Interviewer: The target is a bacterial putative 4-hydroxy-4-methyl-2-oxoglutarate aldolase: MDKKTFDESYRPRLERLASTNIADALDSLGMNKFAYGINPMNKEAKKIIGRAVTVKITAAGMTKSKKHMCITSVAESEPGDVIVIDNGGRLDTNCWGGILTAGAKLAGVSGVVIDGVCRDVDEYDENDFPVYARGRVVATARGRLIEEGTNVMIQFQGVQVRPGDIVVADASGVVFIPIEIVDETITKAEQLLEKEEAMIADMKAGMGILEVDQKYNYERMLQK

The starting design is a 63-residue minibinder: MTEREKTKEEFKEFFLKFLKEKYGIEAEDLPESDEDYTEDTPYGFTDEELELLANAYEKFKFR

Folding the sequences together gives this model.
Amino acid sequence: MDKKTFDESYRPRLERLASTNIADALDSLGMNKFAYGINPMNKEAKKIIGRAVTVKITAAGMTKSKKHMCITSVAESEPGDVIVIDNGGRLDTNCWGGILTAGAKLAGVSGVVIDGVCRDVDEYDENDFPVYARGRVVATARGRLIEEGTNVMIQFQGVQVRPGDIVVADASGVVFIPIEIVDETITKAEQLLEKEEAMIADMKAGMGILEVDQKYNYERMLQK
Amino acid sequence: MTEREKTKEEFKEFFLKFLKEKYGIEAEDLPESDEDYTEDTPYGFTDEELELLANAYEKFKFR
Repeated sequence: MDKKTFDESYRPRLERLASTNIADALDSLGMNKFAYGINPMNKEAKKIIGRAVTVKITAAGMTKSKKHMCITSVAESEPGDVIVIDNGGRLDTNCWGGILTAGAKLAGVSGVVIDGVCRDVDEYDENDFPVYARGRVVATARGRLIEEGTNVMIQFQGVQVRPGDIVVADASGVVFIPIEIVDETITKAEQLLEKEEAMIADMKAGMGILEVDQKYNYERMLQK
Repeated sequence: MTEREKTKEEFKEFFLKFLKEKYGIEAEDLPESDEDYTEDTPYGFTDEELELLANAYEKFKFR
């Protein structure tokens, strides 16, 4: 899906949806593998939405790094893209820091999600740049890790993520929407949200929670 | 100088100032490429990489 179509047709709809609405929709469509434990590294969670620019990180060895870790992802991004980093869940060696945060913000990148740890966390708020990760570390990646590839298929905690897949991250976590089912997923998520809003409205009007559950068949809705 | 070239030069001047103020990295101390990269190179940043970021900035400004 090209950037213009995504920005005009789907981004506004995704702005109204929580990651949990999207996850419930994906689950109902049979896409039931989800990342977990990916938290905002900013003081306040800032929602990010965009097309994935993927990065695969691997251990250094006979093949050495020739570039600053993850710089290529900024160079290959389009404005509004989200950088998605597969660092294999490593907790001891970062793959993202303050220099790239400044560069990515200035390039119009929407944010970064990391299956791993990050560095220079104070600078994320200074740059108004959302970063989601497993945690933070003081150690640098230089000499220990290399970038295996950019814009390649990755796994993010066992979830397949491809370049151009849709990323949504908020205070609850991160979800990935395969590009082939983006319209179907968003449509289902909107339906689930509409029913949730109707149930809440009925409860605010005085309907008992058991009666609301029966009226809306909430459990059956999640199974479909 | 074209508008695009001027924008890239303005970005580089800004980013070098940021590197100096935040990390103490002097512009003349940046290696030209990662082949000049040593364990003593601050934060592993090069002139080639500054150019890559400037290109990404230009792409954003002229989108």

Where do they meet?

Designer: The binder's two helices cover a largely nonpolar target patch around Ile71, Val74, Ile99, Ala102, Gly103 and Leu106. Its connecting loop reaches target His68 and Arg142. All structures and binding outcomes here are computed, not measured, and may be mistaken.

Interviewer: Binder Phe18 rests on target Ala102. Does phenylalanine 18 to arginine strengthen the hold?

Designer: No, predicted binding gets far weaker, with no reliable placement on the target. A charged side chain probably suits this nonpolar spot poorly.

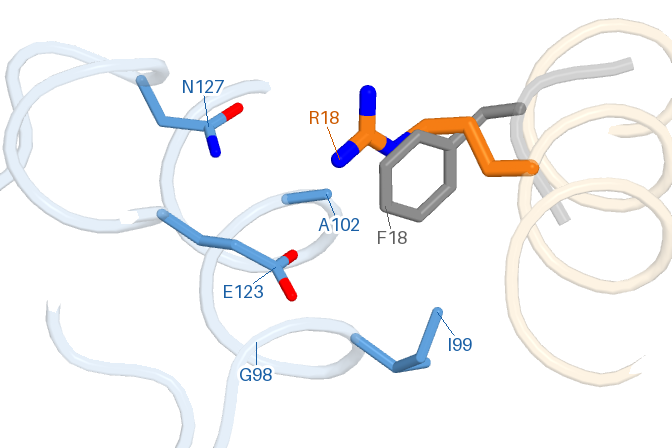
Phenylalanine 18 to arginine, with the old side chain gray, the new one orange, and target residues including Ile99 and Ala102 blue. The close-ups each come from a single predicted structure, whose polar contacts are dashed; the description keeps to bonds found in a majority of the models.

Interviewer: Binder Leu53 nestles against target Ile71, Val74 and Gly103. Should I worry about leucine 53 to glutamine?

Designer: Yes, binding is predicted to worsen sharply, and the pose becomes uncertain. Burying an amide without hydrogen-bond partners is the likely cost.

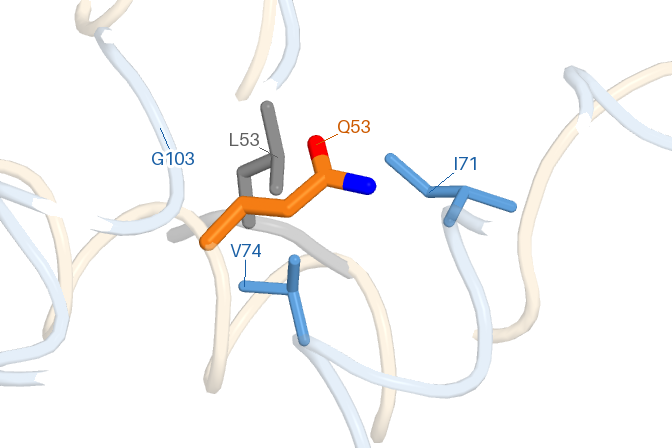
Leucine 53 to glutamine, overlaid on the earlier pose beside target Ile71, Val74 and Gly103.

Interviewer: Binder Phe60 covers target Pro79, Ala107 and Gly108. Phenylalanine 60 to leucine: keep, cut, or indifferent?

Designer: Cut; predicted binding worsens. Leucine reaches the same residues but may cover them less fully. Binder Tyr37 gains a hydrogen bond to target Arg142, while binder Arg63 nears target Lys3, a possible repulsion.

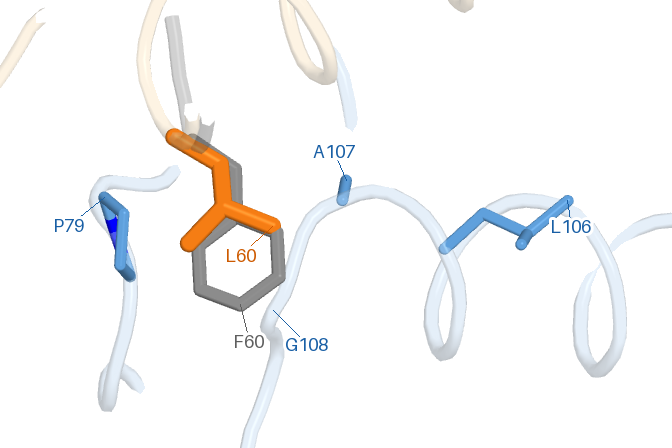
Phenylalanine 60 to leucine, with target Pro79, Ala107 and Gly108.

Interviewer: Binder Tyr43 and Phe45 touch target Ile99, Tyr43's backbone hydrogen-bonds to target His68, and binder Leu52 meets target Ala75. Is combining tyrosine 43 to tryptophan, phenylalanine 45 to isoleucine and leucine 52 to alanine a downgrade?

Designer: Yes, a predicted downgrade. Trp43 touches target His68 without the hydrogen bond, Ile45 moves to target Ile71, and Ala52 only grazes target Ala75. Any of these could contribute.

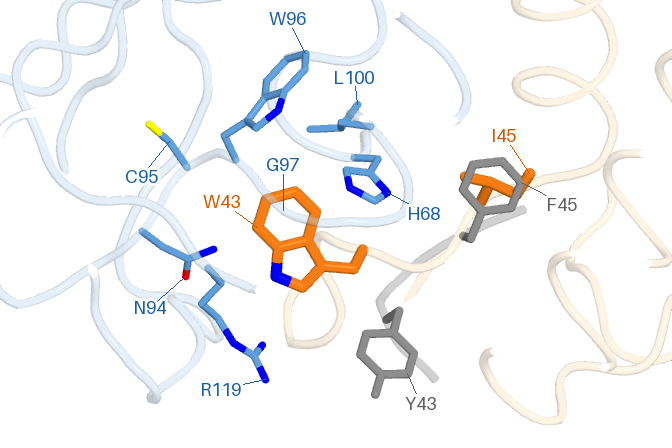
Tyrosine 43 to tryptophan and phenylalanine 45 to isoleucine, with target His68, Trp96 and Leu100.

Interviewer: What does leucine 52 to tyrosine, at that contact with target Ala75, do to affinity?

Designer: It lowers predicted affinity greatly, leaving no dependable pose. The ring may be too bulky there.

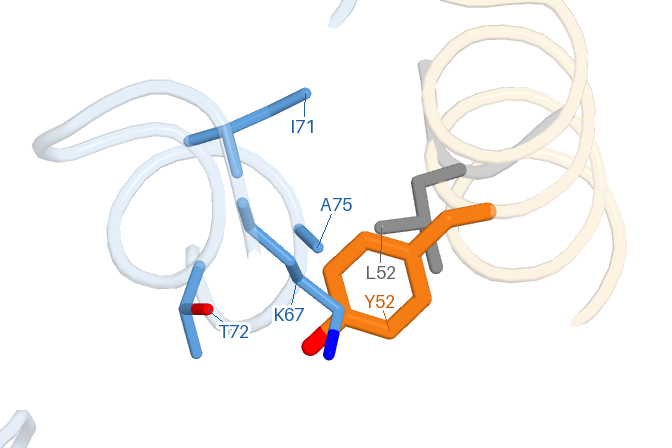
Leucine 52 to tyrosine, with target Lys67, Ile71 and Ala75.

Interviewer: Binder Tyr57 leans on target Leu106. Does tyrosine 57 to tryptophan tighten the grip?

Designer: No, modelled binding is much weaker, and the binder's placement is unclear. Perhaps the double ring cannot fit where the single one does.

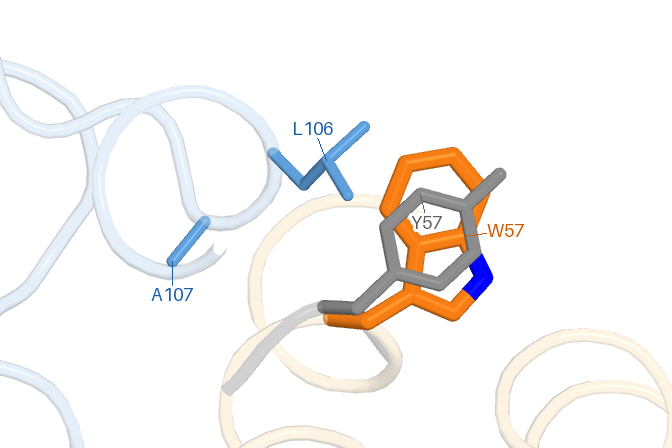
Tyrosine 57 to tryptophan, with target Leu106 and Ala107.

Interviewer: Binder Phe11 also contacts target Leu106. Is phenylalanine 11 to tyrosine cause for concern?

Designer: Yes, binding is predicted to suffer badly, with no convincing complex. Only a hydroxyl is added, which suggests a snug, nonpolar setting.

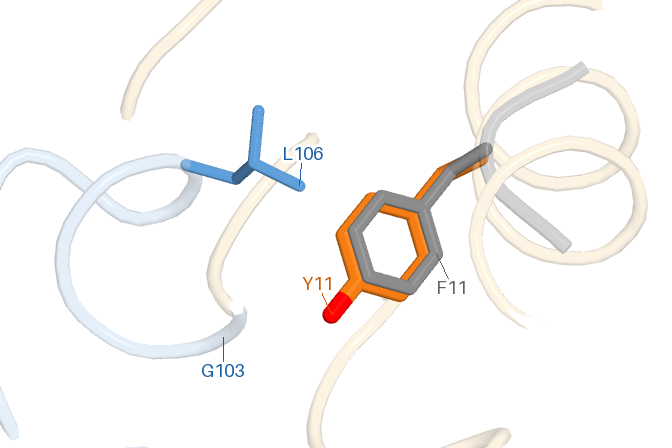
Phenylalanine 11 to tyrosine, with target Gly103 and Leu106.

Interviewer: Binder Phe18 meets target Ala102, and binder Asp34 grazes target Lys66 and Lys67. Binder Glu49 lies against target Lys67, His68 and Ile71, hydrogen-bonding to His68's backbone. Your call on phenylalanine 18 to leucine, aspartate 34 to histidine and glutamate 49 to glutamine together?

Designer: Cut; predicted binding worsens greatly, with no trustworthy pose. Losing the ring, or two negative charges near lysines, could be responsible.

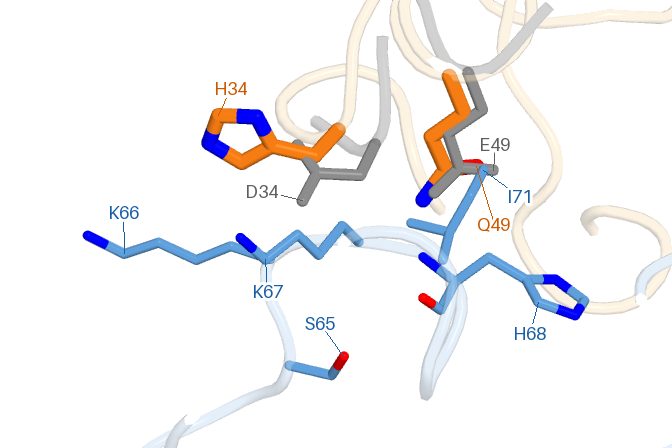
Glutamate 49 to glutamine and aspartate 34 to histidine, with target Lys66, Lys67 and His68.

Interviewer: Binder Glu39's backbone hydrogen-bonds to target Arg142, binder Phe45 touches target Ile99, and binder Lys59 hydrogen-bonds to the target backbone at Ala75 and Ser77. Is glutamate 39 to tyrosine, with phenylalanine 45 to tryptophan and lysine 59 to serine, a step down?

Designer: Yes, a large predicted one, and the contacts are too uncertain to read. Crowding at 45 or lost reach at 59 might contribute.

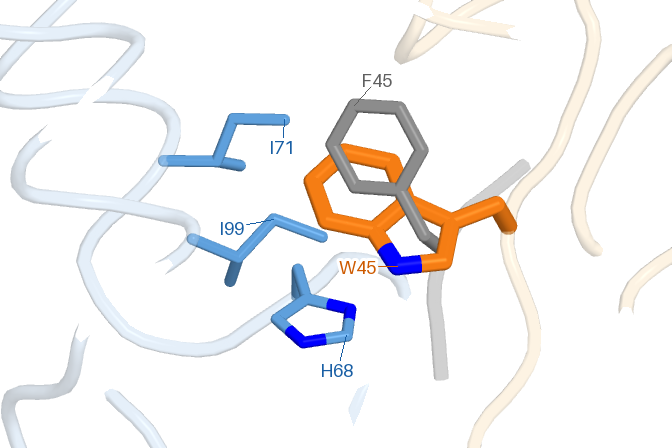
Phenylalanine 45 to tryptophan, with target His68, Ile71 and Ile99.

Interviewer: Staying with that backbone-bonding lysine, what does lysine 59 to asparagine alone do to affinity?

Designer: It lowers computed affinity. Asn59 makes no lasting target contact, probably because it is too short.

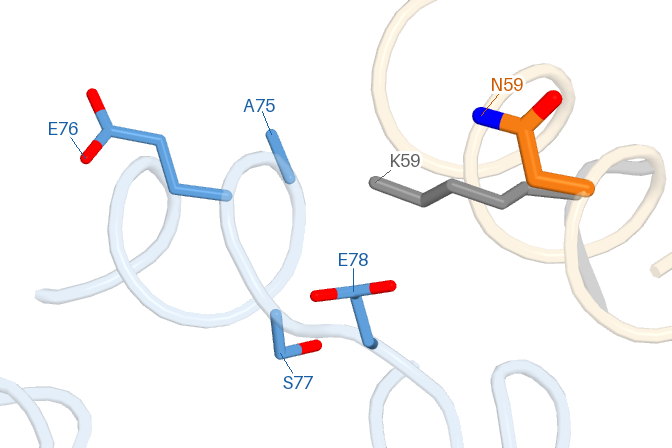
Lysine 59 to asparagine, with target Ala75 and Ser77.

Interviewer: Binder Phe11 touches target Leu106, binder Tyr37 has no regular partner, and binder Gly44's backbone hydrogen-bonds to target His68. Do phenylalanine 11 to valine, tyrosine 37 to leucine and glycine 44 to leucine together strengthen binding?

Designer: No, it is predicted to be far weaker, without a settled pose. Valine may leave a gap, or the loop may need glycine's flexibility; the effects cannot be separated.

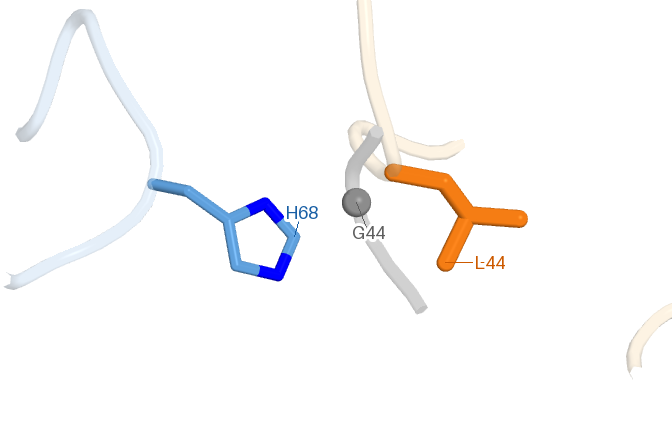
Glycine 44 to leucine, with target His68.

Interviewer: Binder Arg63 sits against target Pro79. Should arginine 63 to glutamine worry me?

Designer: No, it is expected to enhance binding. Gln63 keeps that contact and hydrogen-bonds to target Lys3. Removing a positive charge near that lysine plausibly helps. This becomes the best design so far.

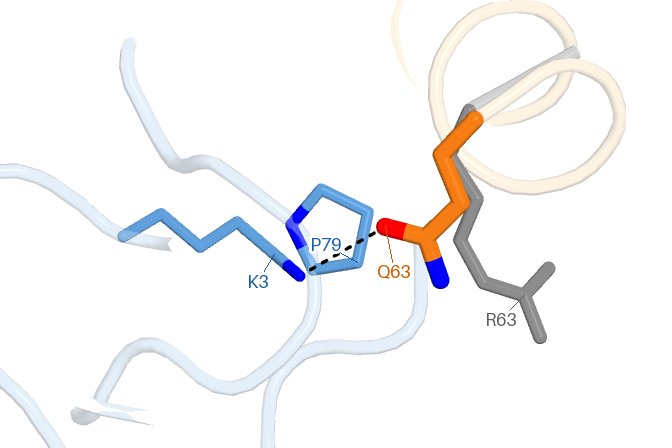
Arginine 63 to glutamine, with target Lys3 and Pro79.

Interviewer: Binder Tyr23 touches target Ile99 and hydrogen-bonds to target Glu123. Tyrosine 23 to histidine: keep, cut, or indifferent?

Designer: Keep, alongside Gln63; predicted binding improves. His23 preserves both contacts. Binder Phe18 now reaches target Ile99, binder Phe45 meets target His68, and binder Asp34 forms a salt bridge with target Lys67. The smaller ring may let the binder settle closer.

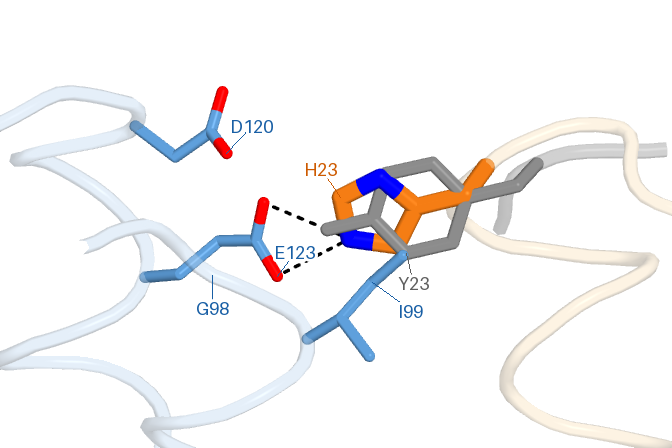
Tyrosine 23 to histidine, with target Ile99, Asp120 and Glu123.

Interviewer: Binder Glu49 still contacts target Lys67, His68 and Ile71. Is glutamate 49 to asparagine a downgrade from the best design so far?

Designer: No, essentially a lateral move in prediction, so it is not adopted. Asn49 touches only target Ile71, binder Asp34 loses its salt bridge, and binder Phe15 picks up target Leu106. Glutamate's hydrogen bond seems dispensable.

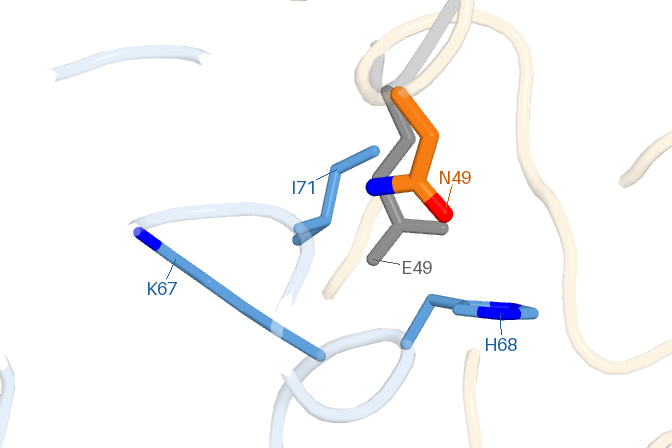
Glutamate 49 to asparagine, with target Lys67, His68 and Ile71.

Interviewer: Binder Tyr43 touches target Ile99 and hydrogen-bonds to target His68. How does tyrosine 43 to glycine affect affinity?

Designer: Predicted affinity holds about steady, so the best design so far stands. Gly43 loses the Ile99 contact but keeps the backbone hydrogen bond, which may be what matters. Binder Tyr37 gains target Ser65, while binder Asp34 leaves target Lys67.

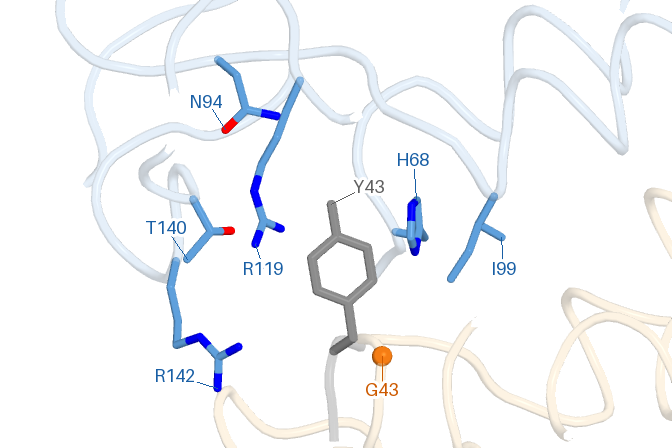
Tyrosine 43 to glycine, with target His68, Ile99 and Arg142.

Interviewer: Binder Leu19 and His23 touch target Ile99, His23 hydrogen-bonds to target Glu123, and binder Glu39 now just brushes target Arg142. Do leucine 19 to glutamate, histidine 23 to valine and glutamate 39 to tryptophan together strengthen the hold?

Designer: No, predicted binding gets far weaker, and the pose shifts. Glu19 scarcely reaches target Ile99, Val23 has no stable contact, and binder Lys22 stops resting on target Glu123. Trp39 lies along target Ser65 through His68, but that apparently cannot offset the losses.

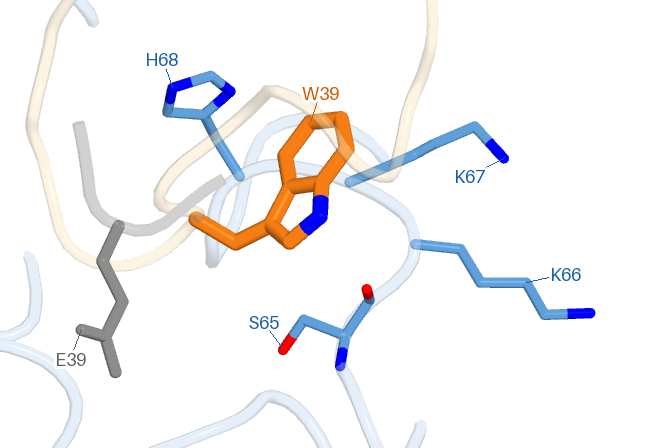
Glutamate 39 to tryptophan beside target Ser65 through His68, with the old binder overlaid on the new pose.

Interviewer: Binder Tyr43 contacts target His68 and Ile99, binder Asp47 has no consistent partner, and binder Glu49 contacts target Lys67, His68 and Ile71. Should I worry about combining tyrosine 43 to glycine, aspartate 47 to methionine and glutamate 49 to asparagine?

Designer: No, binding is predicted to improve, and all three stay. Gly43 keeps its backbone bond to target His68, Asn49 touches target Ile71, and Met47 makes no lasting target contact. Binder Tyr37 gains target Ser65, while binder Asp34 loses its salt bridge. These contacts don't explain the gain. The edits at 43 and 49 are neutral singly, so methionine or the combination may be responsible.

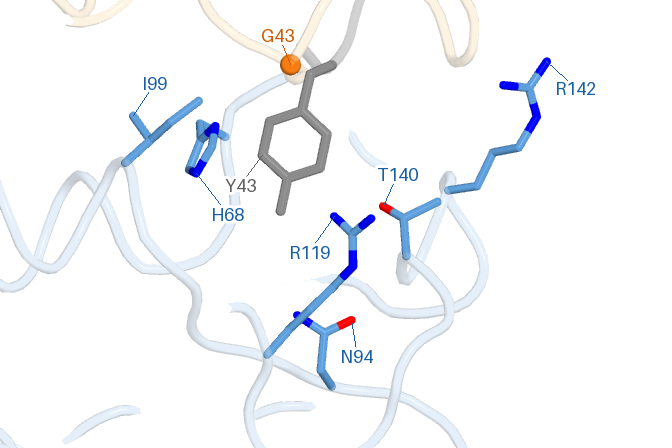
Tyrosine 43 to glycine in the combined design, with target His68, Ile99 and Arg142.

Interviewer: Which design is best overall?

Designer: That one, carrying His23, Gly43, Met47, Asn49 and Gln63. It is predicted to bind far better than the start, with a confidently modelled interface: MTEREKTKEEFKEFFLKFLKEKHGIEAEDLPESDEDYTEDTPGGFTMENLELLANAYEKFKFQ

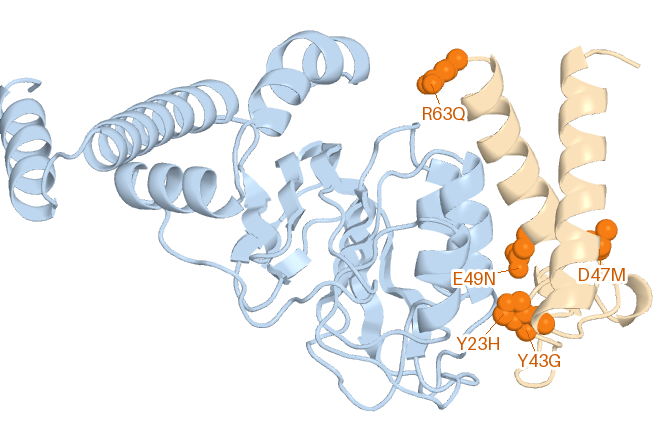
The final complex, with the target pale blue, the binder pale orange, and side chains that differ from the start as orange spheres.

Interviewer: What does this target want from a binder?

Designer: The predictions favor a closely fitted hydrophobic core. Binder Phe11, Phe14 and Tyr57 surround target Leu106; binder Phe15, Phe18, Leu19 and Phe45 cover target Ile99; binder Leu52 and Leu53 meet the target helix bearing Ile71 and Ala75; and binder Phe60 lays a ring against target Pro79.

Around that core, they favor histidine at binder position 23 facing target Glu123, a long lysine at 59 reaching target backbone, and neutral glutamine at 63. The best design also retains binder Lys22's salt bridge to target Glu126 and backbone bonds from binder 43 and 44 to target His68, with no ring needed at 43.

They argue against polar groups at binder positions 11, 18 and 53, extra bulk at 52 and 57, and smaller side chains at 59 and 60.